The target is AXW15_07315, a bacterial protein containing a YcgL domain. The site on it combines helix, strand and loop, with nonpolar side chains, a proline-rich stretch and several charged residues. The binder is a nanobody (VHH), numbered sequentially along its chain and not by an antibody scheme.

Target sequence: MKICSVYLSSRKDEMYLYVDKRDKLSKVPEALLEMFGAAKLVMDIPLTAKRKLARVDVDKVVAGLEEKGYYLQMPPPKDDYMLDLHKDRPESGVR

Starting nanobody: EVQLVESGGGLVQPGGSLTLSCAASGFTFDLSLMAWYRQAPGKKRELVAYIFANDDISYMKSVKGRFTISRDNAKNSVYLQMNSLRAEDTAVYYCAAIPYDDSTAYWGQGTLVTVSS

The two are predicted to dock like this:
Amino acid sequence: MKICSVYLSSRKDEMYLYVDKRDKLSKVPEALLEMFGAAKLVMDIPLTAKRKLARVDVDKVVAGLEEKGYYLQMPPPKDDYMLDLHKDRPESGVR
Amino acid sequence: EVQLVESGGGLVQPGGSLTLSCAASGFTFDLSLMAWYRQAPGKKRELVAYIFANDDISYMKSVKGRFTISRDNAKNSVYLQMNSLRAEDTAVYYCAAIPYDDSTAYWGQGTLVTVSS
């Protein structure tokens, strides 16, 4: 049974790296780790065919681990992005 | 297939400016992280700036205030405006992309920037 370690990015909320627990971050390219920043381990999870993850497709995680030794989960797109454009809101800290 | 093509590199004097461009194709550009990295001779490739699908932006400390990253989703392009250039900014500059639903980092071939008097 493969155990997957999940790391949270210090630079961006909801950005995660999935790796084999035995490898930790050793298979992640150095340039990608520089973008990711300091990595905080948040959980270890077993990868089984029946396990469901709330915001990531397990099959993609397994494929990434097999192909590259890691899988990077990007933050979700904002579903309400168009709604924000329709509301009166101040611009970033200026208005 | 993912393609990233950088342009705009060249020779410039210290204190000068250049704009780098990166034309992208083969993925959903407007949902993807775009970045600029650089590699100086004899050094490791290092992150310069990145920009997420919205305007969430970050810069390395030594370029903050001098460089500006931007994107144009209509043209599938990302830009790096480089001002107040210094000799230590001399490097090959690489466009990088991480598509939203793909954990692979893709790289362009690079464009050379030389800052010299």
């Amino acid at each position: 049974m493969k155990i997957c370690s999940v790391y949270l990015s210090s630079r961006k909320d909801e950005m995660y790296l999935y790796v084999d627990k035995r490898d930790k971050l050793s298979k992640v390219p150095e340039a990608l780790l520089e973008m990711f920043g300091a990595a905080k381990l948040v959980m270890d999870i077993p990868l089984t065919a029946k396990r469901k993850l709330a915001r990531v497709d397990v099959d993609k995680v397994v494929a990434g681990l097999e192909e590259k030794g890691y899988y990077l989960q990007m933050p979700p797109p904002k579903d309400d992005y168009m709604l924000d454009l329709h509301k009166d809101r101040p611009e970033s800290g200026v208005r | 297939e993912v393609q990233l093509v950088e342009s705009g590199g060249g020779l410039v004097q210290p204190g000068g400016s250049l704009t780098l461009s990166c034309a992208a194709s083969g993925f959903t550009f407007d949902l993807s992280l775009m970045a600029w990295y650089r590699q100086a001779p004899g050094k490791k490739r290092e992150l310069v700036a990145y920009i997420f699908a919205n305007d969430d932006i970050s810069y390395m400390k030594s370029v903050k205030g001098r460089f500006t990253i931007s994107r144009d989703n209509a043209k599938n392009s990302v830009y790096l405006q480089m001002n107040s250039l210094r000799a230590e900014d001399t490097a090959v500059y690489y466009c990088a992309a991480i598509p939203y639903d793909d954990s692979t980092a893709y790289w362009g071939q690079g464009t050379l920037v030389t800052v010299s008097s």

In the starting complex, the nanobody's framework meets a target helix: Tyr37 and Trp107 lie against target Ala31, Leu47 against Glu34 and Met35, and Lys44 pairs with Glu30. CDR1 reaches target Met74, CDR2 spans the loops carrying Arg11, Lys12 and Pro75, and CDR3 runs along the stretch from Lys68 to Pro77.

All structures here are predicted, and every verdict on binding is calculated from them, not measured. Each variant is compared with the template, the best design up to that point.

The first mutation is S103F, in CDR3. Ser103 hydrogen-bonds to target Lys68 and rests against the strand residues Tyr71 and Leu72. Phenylalanine is predicted to weaken binding. The variant cannot be placed reliably on the target, so its contacts are unknown, but a ring may need more room than the serine leaves beside the strand.

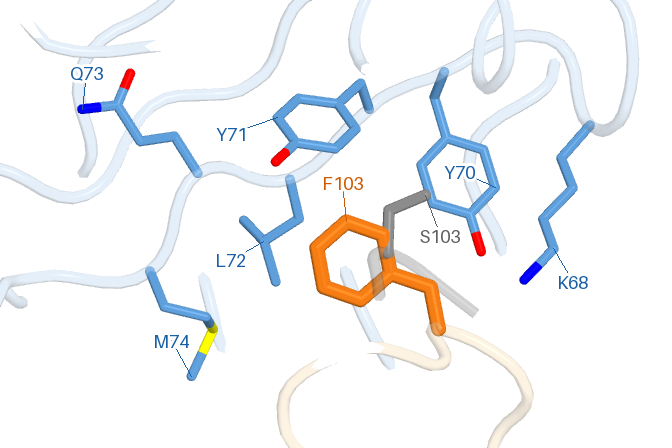
S103F, with the old side chain in gray, the new one in orange, and target residues including Lys68, Tyr71 and Leu72 in blue. Only one of the repeated predictions is pictured each time, with dashes for its possible hydrogen bonds; the text goes by what most predictions agree on, which may be fewer bonds.

F52R changes a CDR2 residue whose ring touches target Lys12, Met15, Met74 and Pro75. The result is a large predicted loss, with no dependable model of the complex. Arginine would bring a positive charge into largely nonpolar surroundings and close to a lysine, which is a plausible source of the penalty.

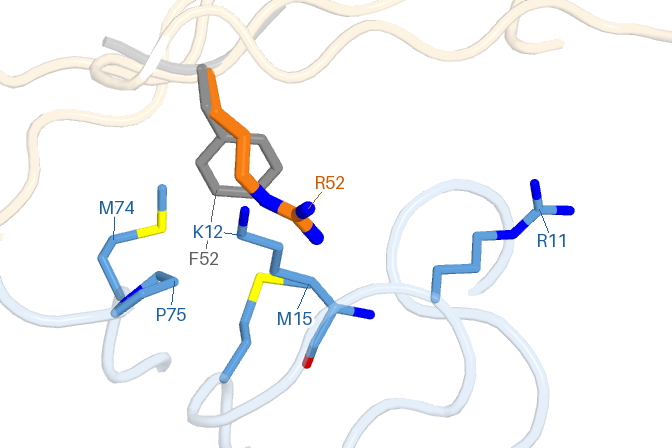
F52R, laid onto the template's pose, with target Arg11, Lys12, Met15, Met74 and Pro75.

In CDR3, I98A shortens an isoleucine that leans on target Leu72. The calculation disfavors it and leaves the binding geometry uncertain. A lone methyl group probably cannot reach the leucine, which would cost the interface some hydrophobic contact.

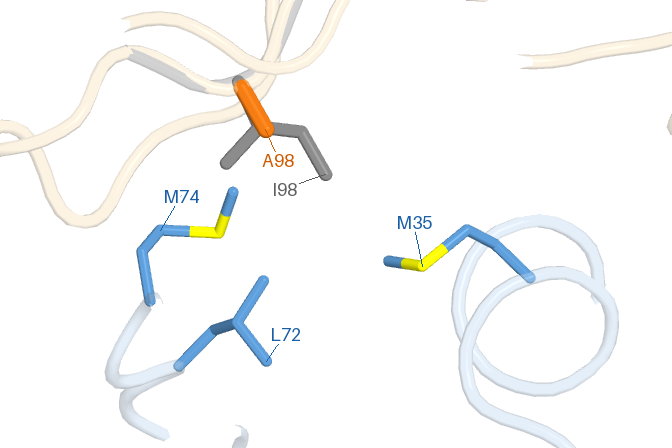
I98A, superimposed on the template's pose, with target Met35, Leu72 and Met74.

Y50F removes the hydroxyl from a CDR2 tyrosine that lies against target Arg11 and Met35. This is predicted to be neutral. Phenylalanine keeps both neighbors, suggesting that the hydroxyl contributes little in this template, and the mutation is not carried forward.

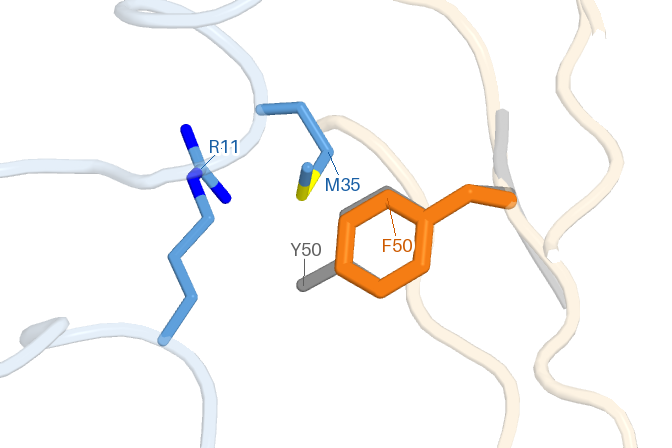
Y50F beside target Arg11 and Met35.

S103M puts a long, flexible side chain in place of the serine that contacts target Lys68, Tyr71 and Leu72. Binding is predicted to weaken, and no trustworthy pose emerges. Since methionine can bend in ways that phenylalanine cannot, the trouble may be size or the missing hydroxyl more than rigidity.

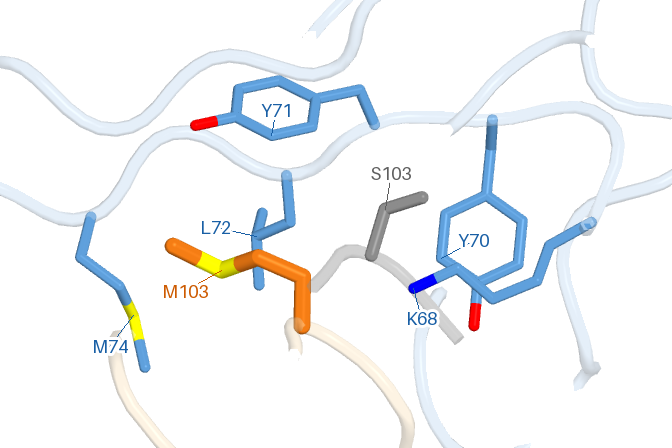
S103M with target Lys68, Tyr70, Tyr71, Leu72 and Met74.

Nearby in CDR3, D101S removes the charge from an aspartate that only grazes target Lys60 and Tyr71. Predicted binding is essentially unchanged. The serine has no consistent partner, and the nanobody's Tyr100 loses its contact with target Pro77. Neither that contact nor the charge seems to matter much, and the template keeps Asp101.

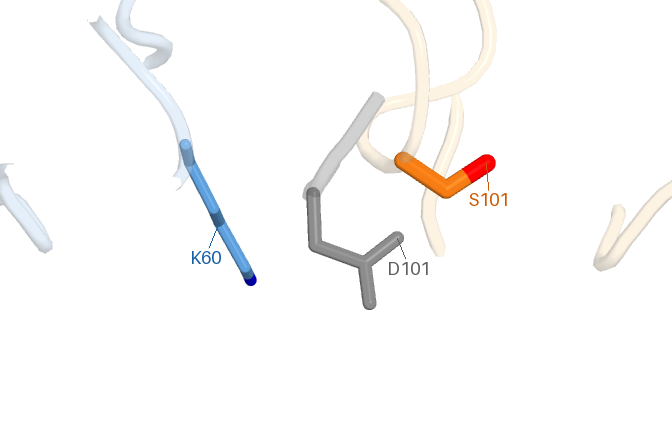
D101S near target Lys60.

S103L tries a branched aliphatic side chain where the serine meets target Lys68, Tyr71 and Leu72. It is predicted to be deleterious. There is again no reliable complex to inspect, but leucine shares added bulk and the lack of a hydroxyl with the earlier replacements, and either could be responsible.

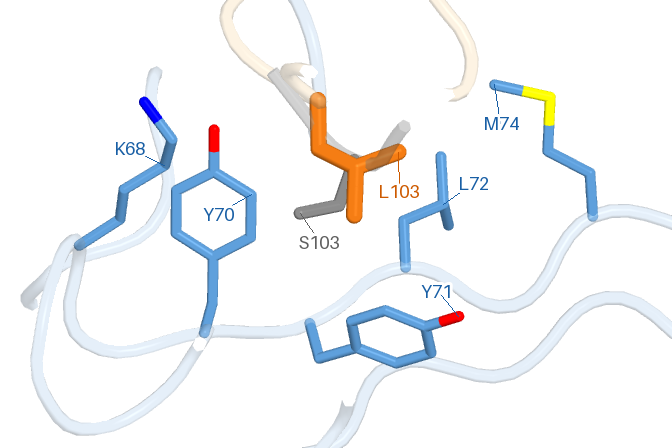
S103L among target Lys68, Tyr70, Tyr71, Leu72 and Met74.

Y50D exchanges the ring that contacts target Arg11 and Met35 for a short, acidic side chain. The calculation has no clear preference between them. Asp50 forms salt bridges with target Arg11 and Lys12, and the nanobody's Ser58 gains a hydrogen bond to Lys12, but its Phe52 loses contact with Lys12 and Met15. The new polar interactions appear to be paid for in lost packing, and Tyr50 stays.

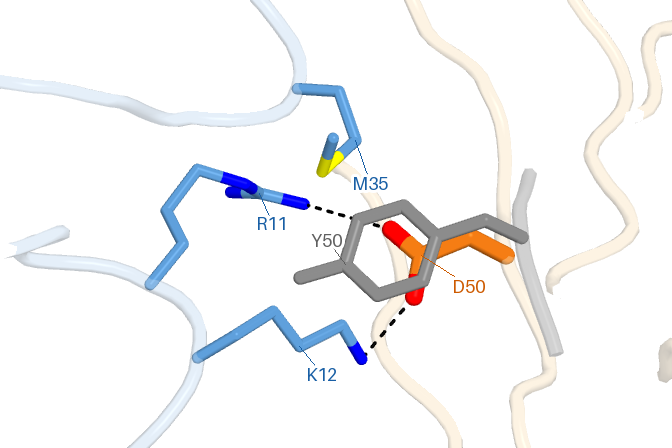
Y50D with target Arg11, Lys12 and Met35.

Also in CDR2, S58D replaces a serine that just brushes target Arg11. The predicted effect is neutral, although Asp58 does form a salt bridge with the arginine. Charged groups must shed water to pair, and that cost may cancel the attraction here. The template is unchanged.

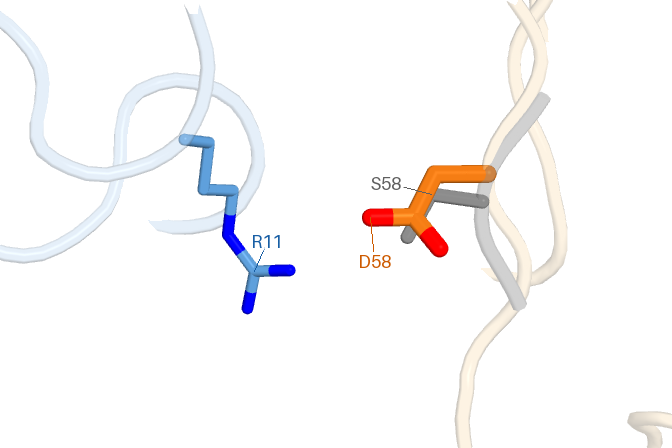
S58D next to target Arg11.

F52Y adds a hydroxyl to the ring that sits among target Lys12, Met15, Met74 and Pro75. There is neither a predicted gain nor a loss, so it is not adopted. Tyrosine keeps Met74 and Pro75 and hydrogen-bonds to the Pro75 backbone, while giving up Lys12 and Met15. This looks like a roughly even exchange.

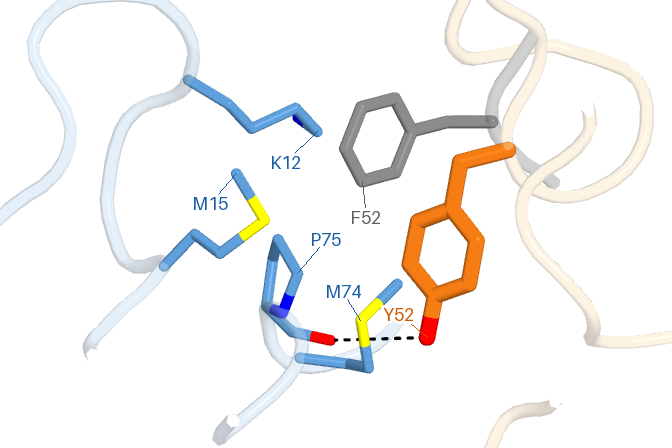
F52Y with target Lys12, Met15, Met74 and Pro75.

F52L replaces the same ring, with its contacts to target Lys12, Met15, Met74 and Pro75, by a smaller aliphatic group. This is predicted to strengthen binding greatly, and the variant becomes the template. Leu52 itself touches only Lys12 and Pro75, so the explanation probably lies with its neighbors. The nanobody's Tyr50 now lies against target Lys12 and hydrogen-bonds to the Met35 backbone, and the backbone of its Ile57 bonds to Lys12. In CDR3, Thr104 loses a hydrogen bond to target Lys68. A compact nonpolar residue may let CDR2 settle against the target in a way that the larger phenylalanine, tyrosine and arginine do not.

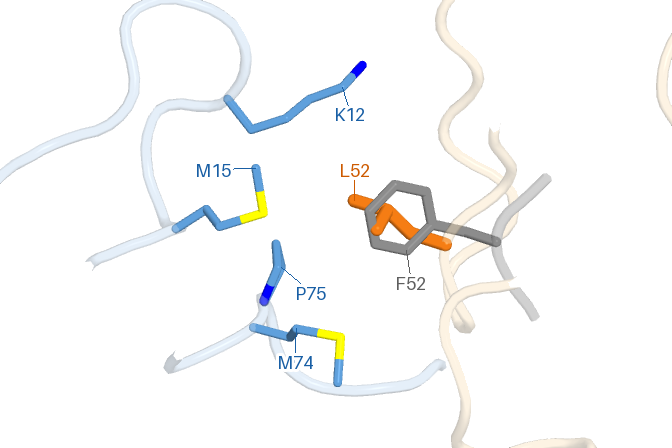
F52L with target Lys12, Met15, Met74 and Pro75.

With Leu52 now in place, L33N alters a CDR1 leucine that contacts target Met35 and Met74. The calculation strongly disfavors it and gives no convincing placement of the nanobody. Asparagine is close to leucine in size, so the likely problem is polarity: methionine side chains offer an amide little in return for the water it loses.

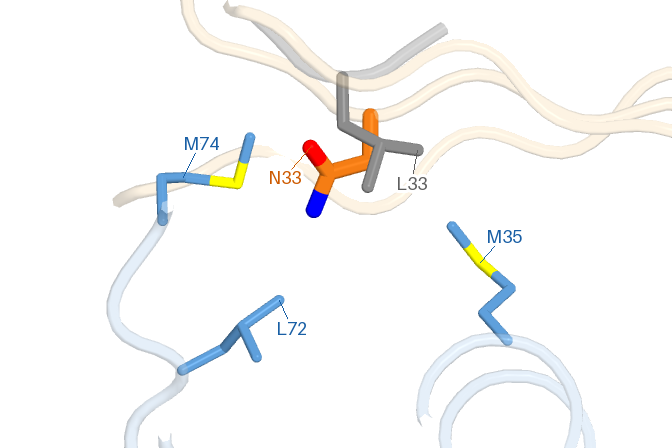
L33N with target Met35, Leu72 and Met74.

L33F keeps the position nonpolar while enlarging the side chain that meets target Met35 and Met74. A large predicted loss follows. The pose is too uncertain to read contacts from, but a broad, flat ring may fit poorly in a space that accommodates a branched leucine.

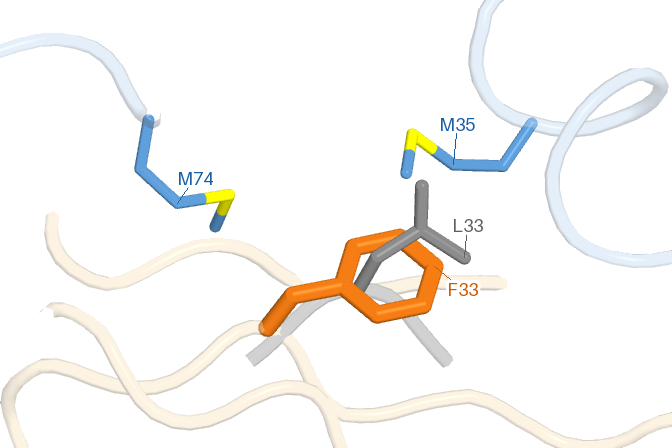
L33F beside target Met35 and Met74.

T104I changes a CDR3 threonine that, in this template, only skims target Lys68 and Tyr70. The mutation is predicted to weaken binding. Ile104 rests against Lys68, and the nanobody's Asp101 picks up a contact with target Lys60. These added contacts do not explain the loss, and they show that touching more of the target need not improve the prediction.

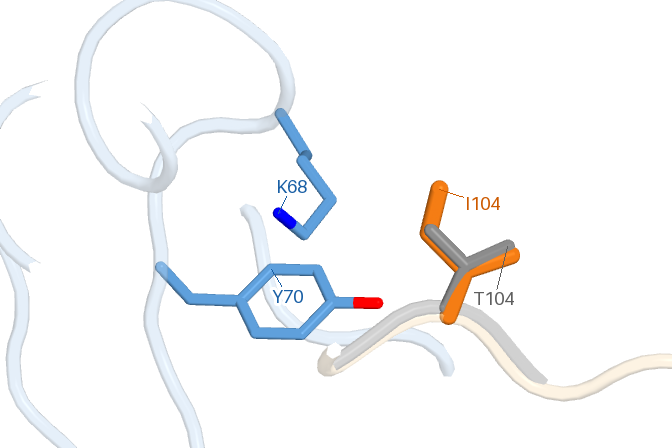
T104I near target Lys68 and Tyr70.

L33W puts the largest aromatic side chain in place of the leucine lying against target Met35 and Met74. It is predicted to be highly deleterious, and the complex has no well-defined arrangement. Taken with asparagine and phenylalanine, this suggests that position 33 needs both nonpolar character and something near leucine's size and shape.

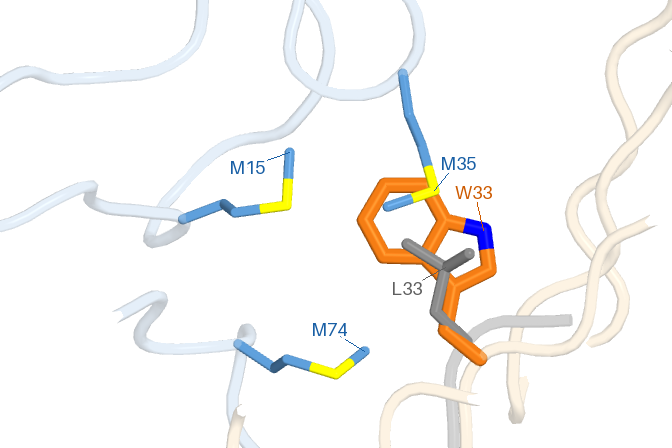
L33W with target Met15, Met35 and Met74.

S103W revisits the CDR3 serine, whose contacts differ in the Leu52 template. Here it lies along target Tyr70, Tyr71 and Leu72, hydrogen-bonding to Tyr70 through its own backbone and also bonding to the backbone of Leu72. Tryptophan is predicted to weaken binding sharply. The indole contacts target Gly64, Lys68 and Tyr71, and the nanobody's Thr104 regains its bond to Lys68, but the bonds to Tyr70 and Leu72 are gone. Bulk probably keeps the loop from lying close to the strand, a reading that also fits phenylalanine, methionine and leucine.

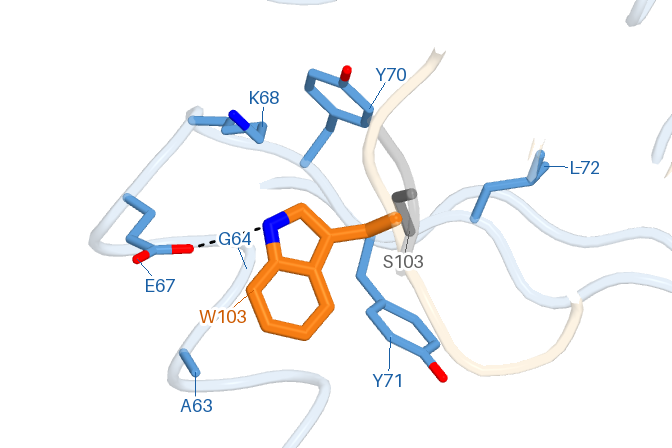
S103W with target residues including Gly64, Lys68, Tyr70, Tyr71 and Leu72.

A105L extends a CDR3 alanine that has no persistent contact with the target. The result is a predicted gain, and the mutation joins the template. Leu105 reaches Ala31 and Leu32 on the target helix. Elsewhere, the nanobody's Asp102 forms a salt bridge with target Lys68, while its Tyr100 loses contact with Pro77. Leucine probably covers nonpolar surface that alanine is too short to reach, though the new salt bridge may also contribute.

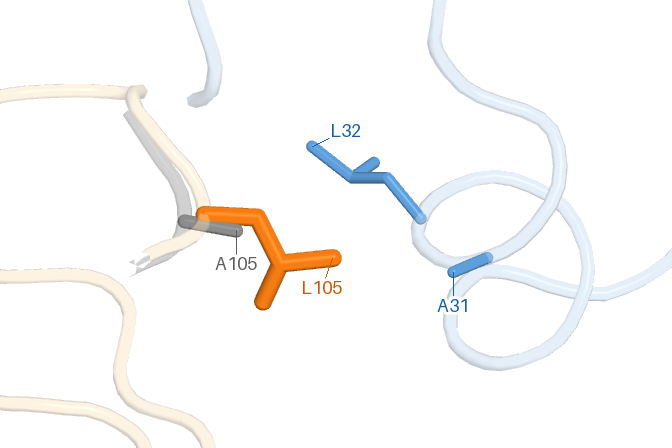
A105L beside target Ala31 and Leu32.

The best design overall carries F52L and A105L. The calculation favors it over the start by a wide margin, although confidence in its modelled interface is only moderate.

Final nanobody: EVQLVESGGGLVQPGGSLTLSCAASGFTFDLSLMAWYRQAPGKKRELVAYILANDDISYMKSVKGRFTISRDNAKNSVYLQMNSLRAEDTAVYYCAAIPYDDSTLYWGQGTLVTVSS

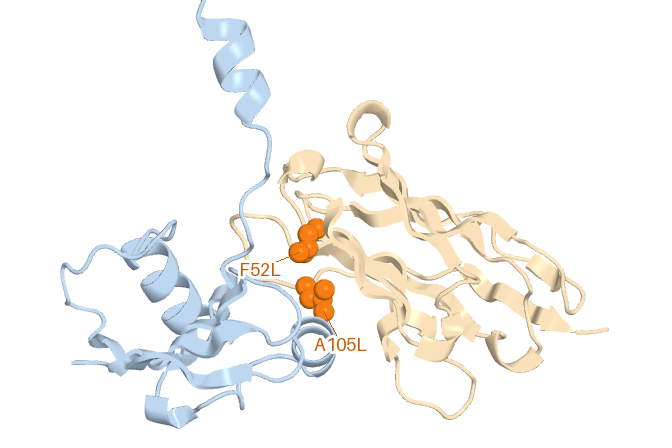
The whole final complex, with the target in pale blue, the nanobody in pale orange, and the side chains introduced by F52L and A105L as orange spheres.

Against this target, the predictions favor aliphatic side chains matched in size to the space available. On the nanobody, these are Leu33 against target Met35 and Met74, Leu52 against Lys12 and Pro75, Ile98 against Leu32, Leu72 and Met74, and Leu105 against Ala31 and Leu32. At position 103 they favor serine, which is small enough to lie along the target from Tyr70 to Leu72 and hydrogen-bond there.

Around this core, the model has the nanobody's Tyr50, Asp56, Ile57 and Ser58 gathered on target Lys12, its Asp102 paired with Lys68, and its framework residues Tyr37, Lys44, Leu47 and Trp107 holding the helix from Glu30 to Met35. Of these, only positions 50 and 58 are varied, both before Leu52 is introduced, and new salt bridges there bring no predicted benefit. The changes to avoid, as far as the calculations go, are a polar or aromatic residue at 33, arginine at 52, truncation to alanine at 98, a bulky side chain at 103 and isoleucine at 104.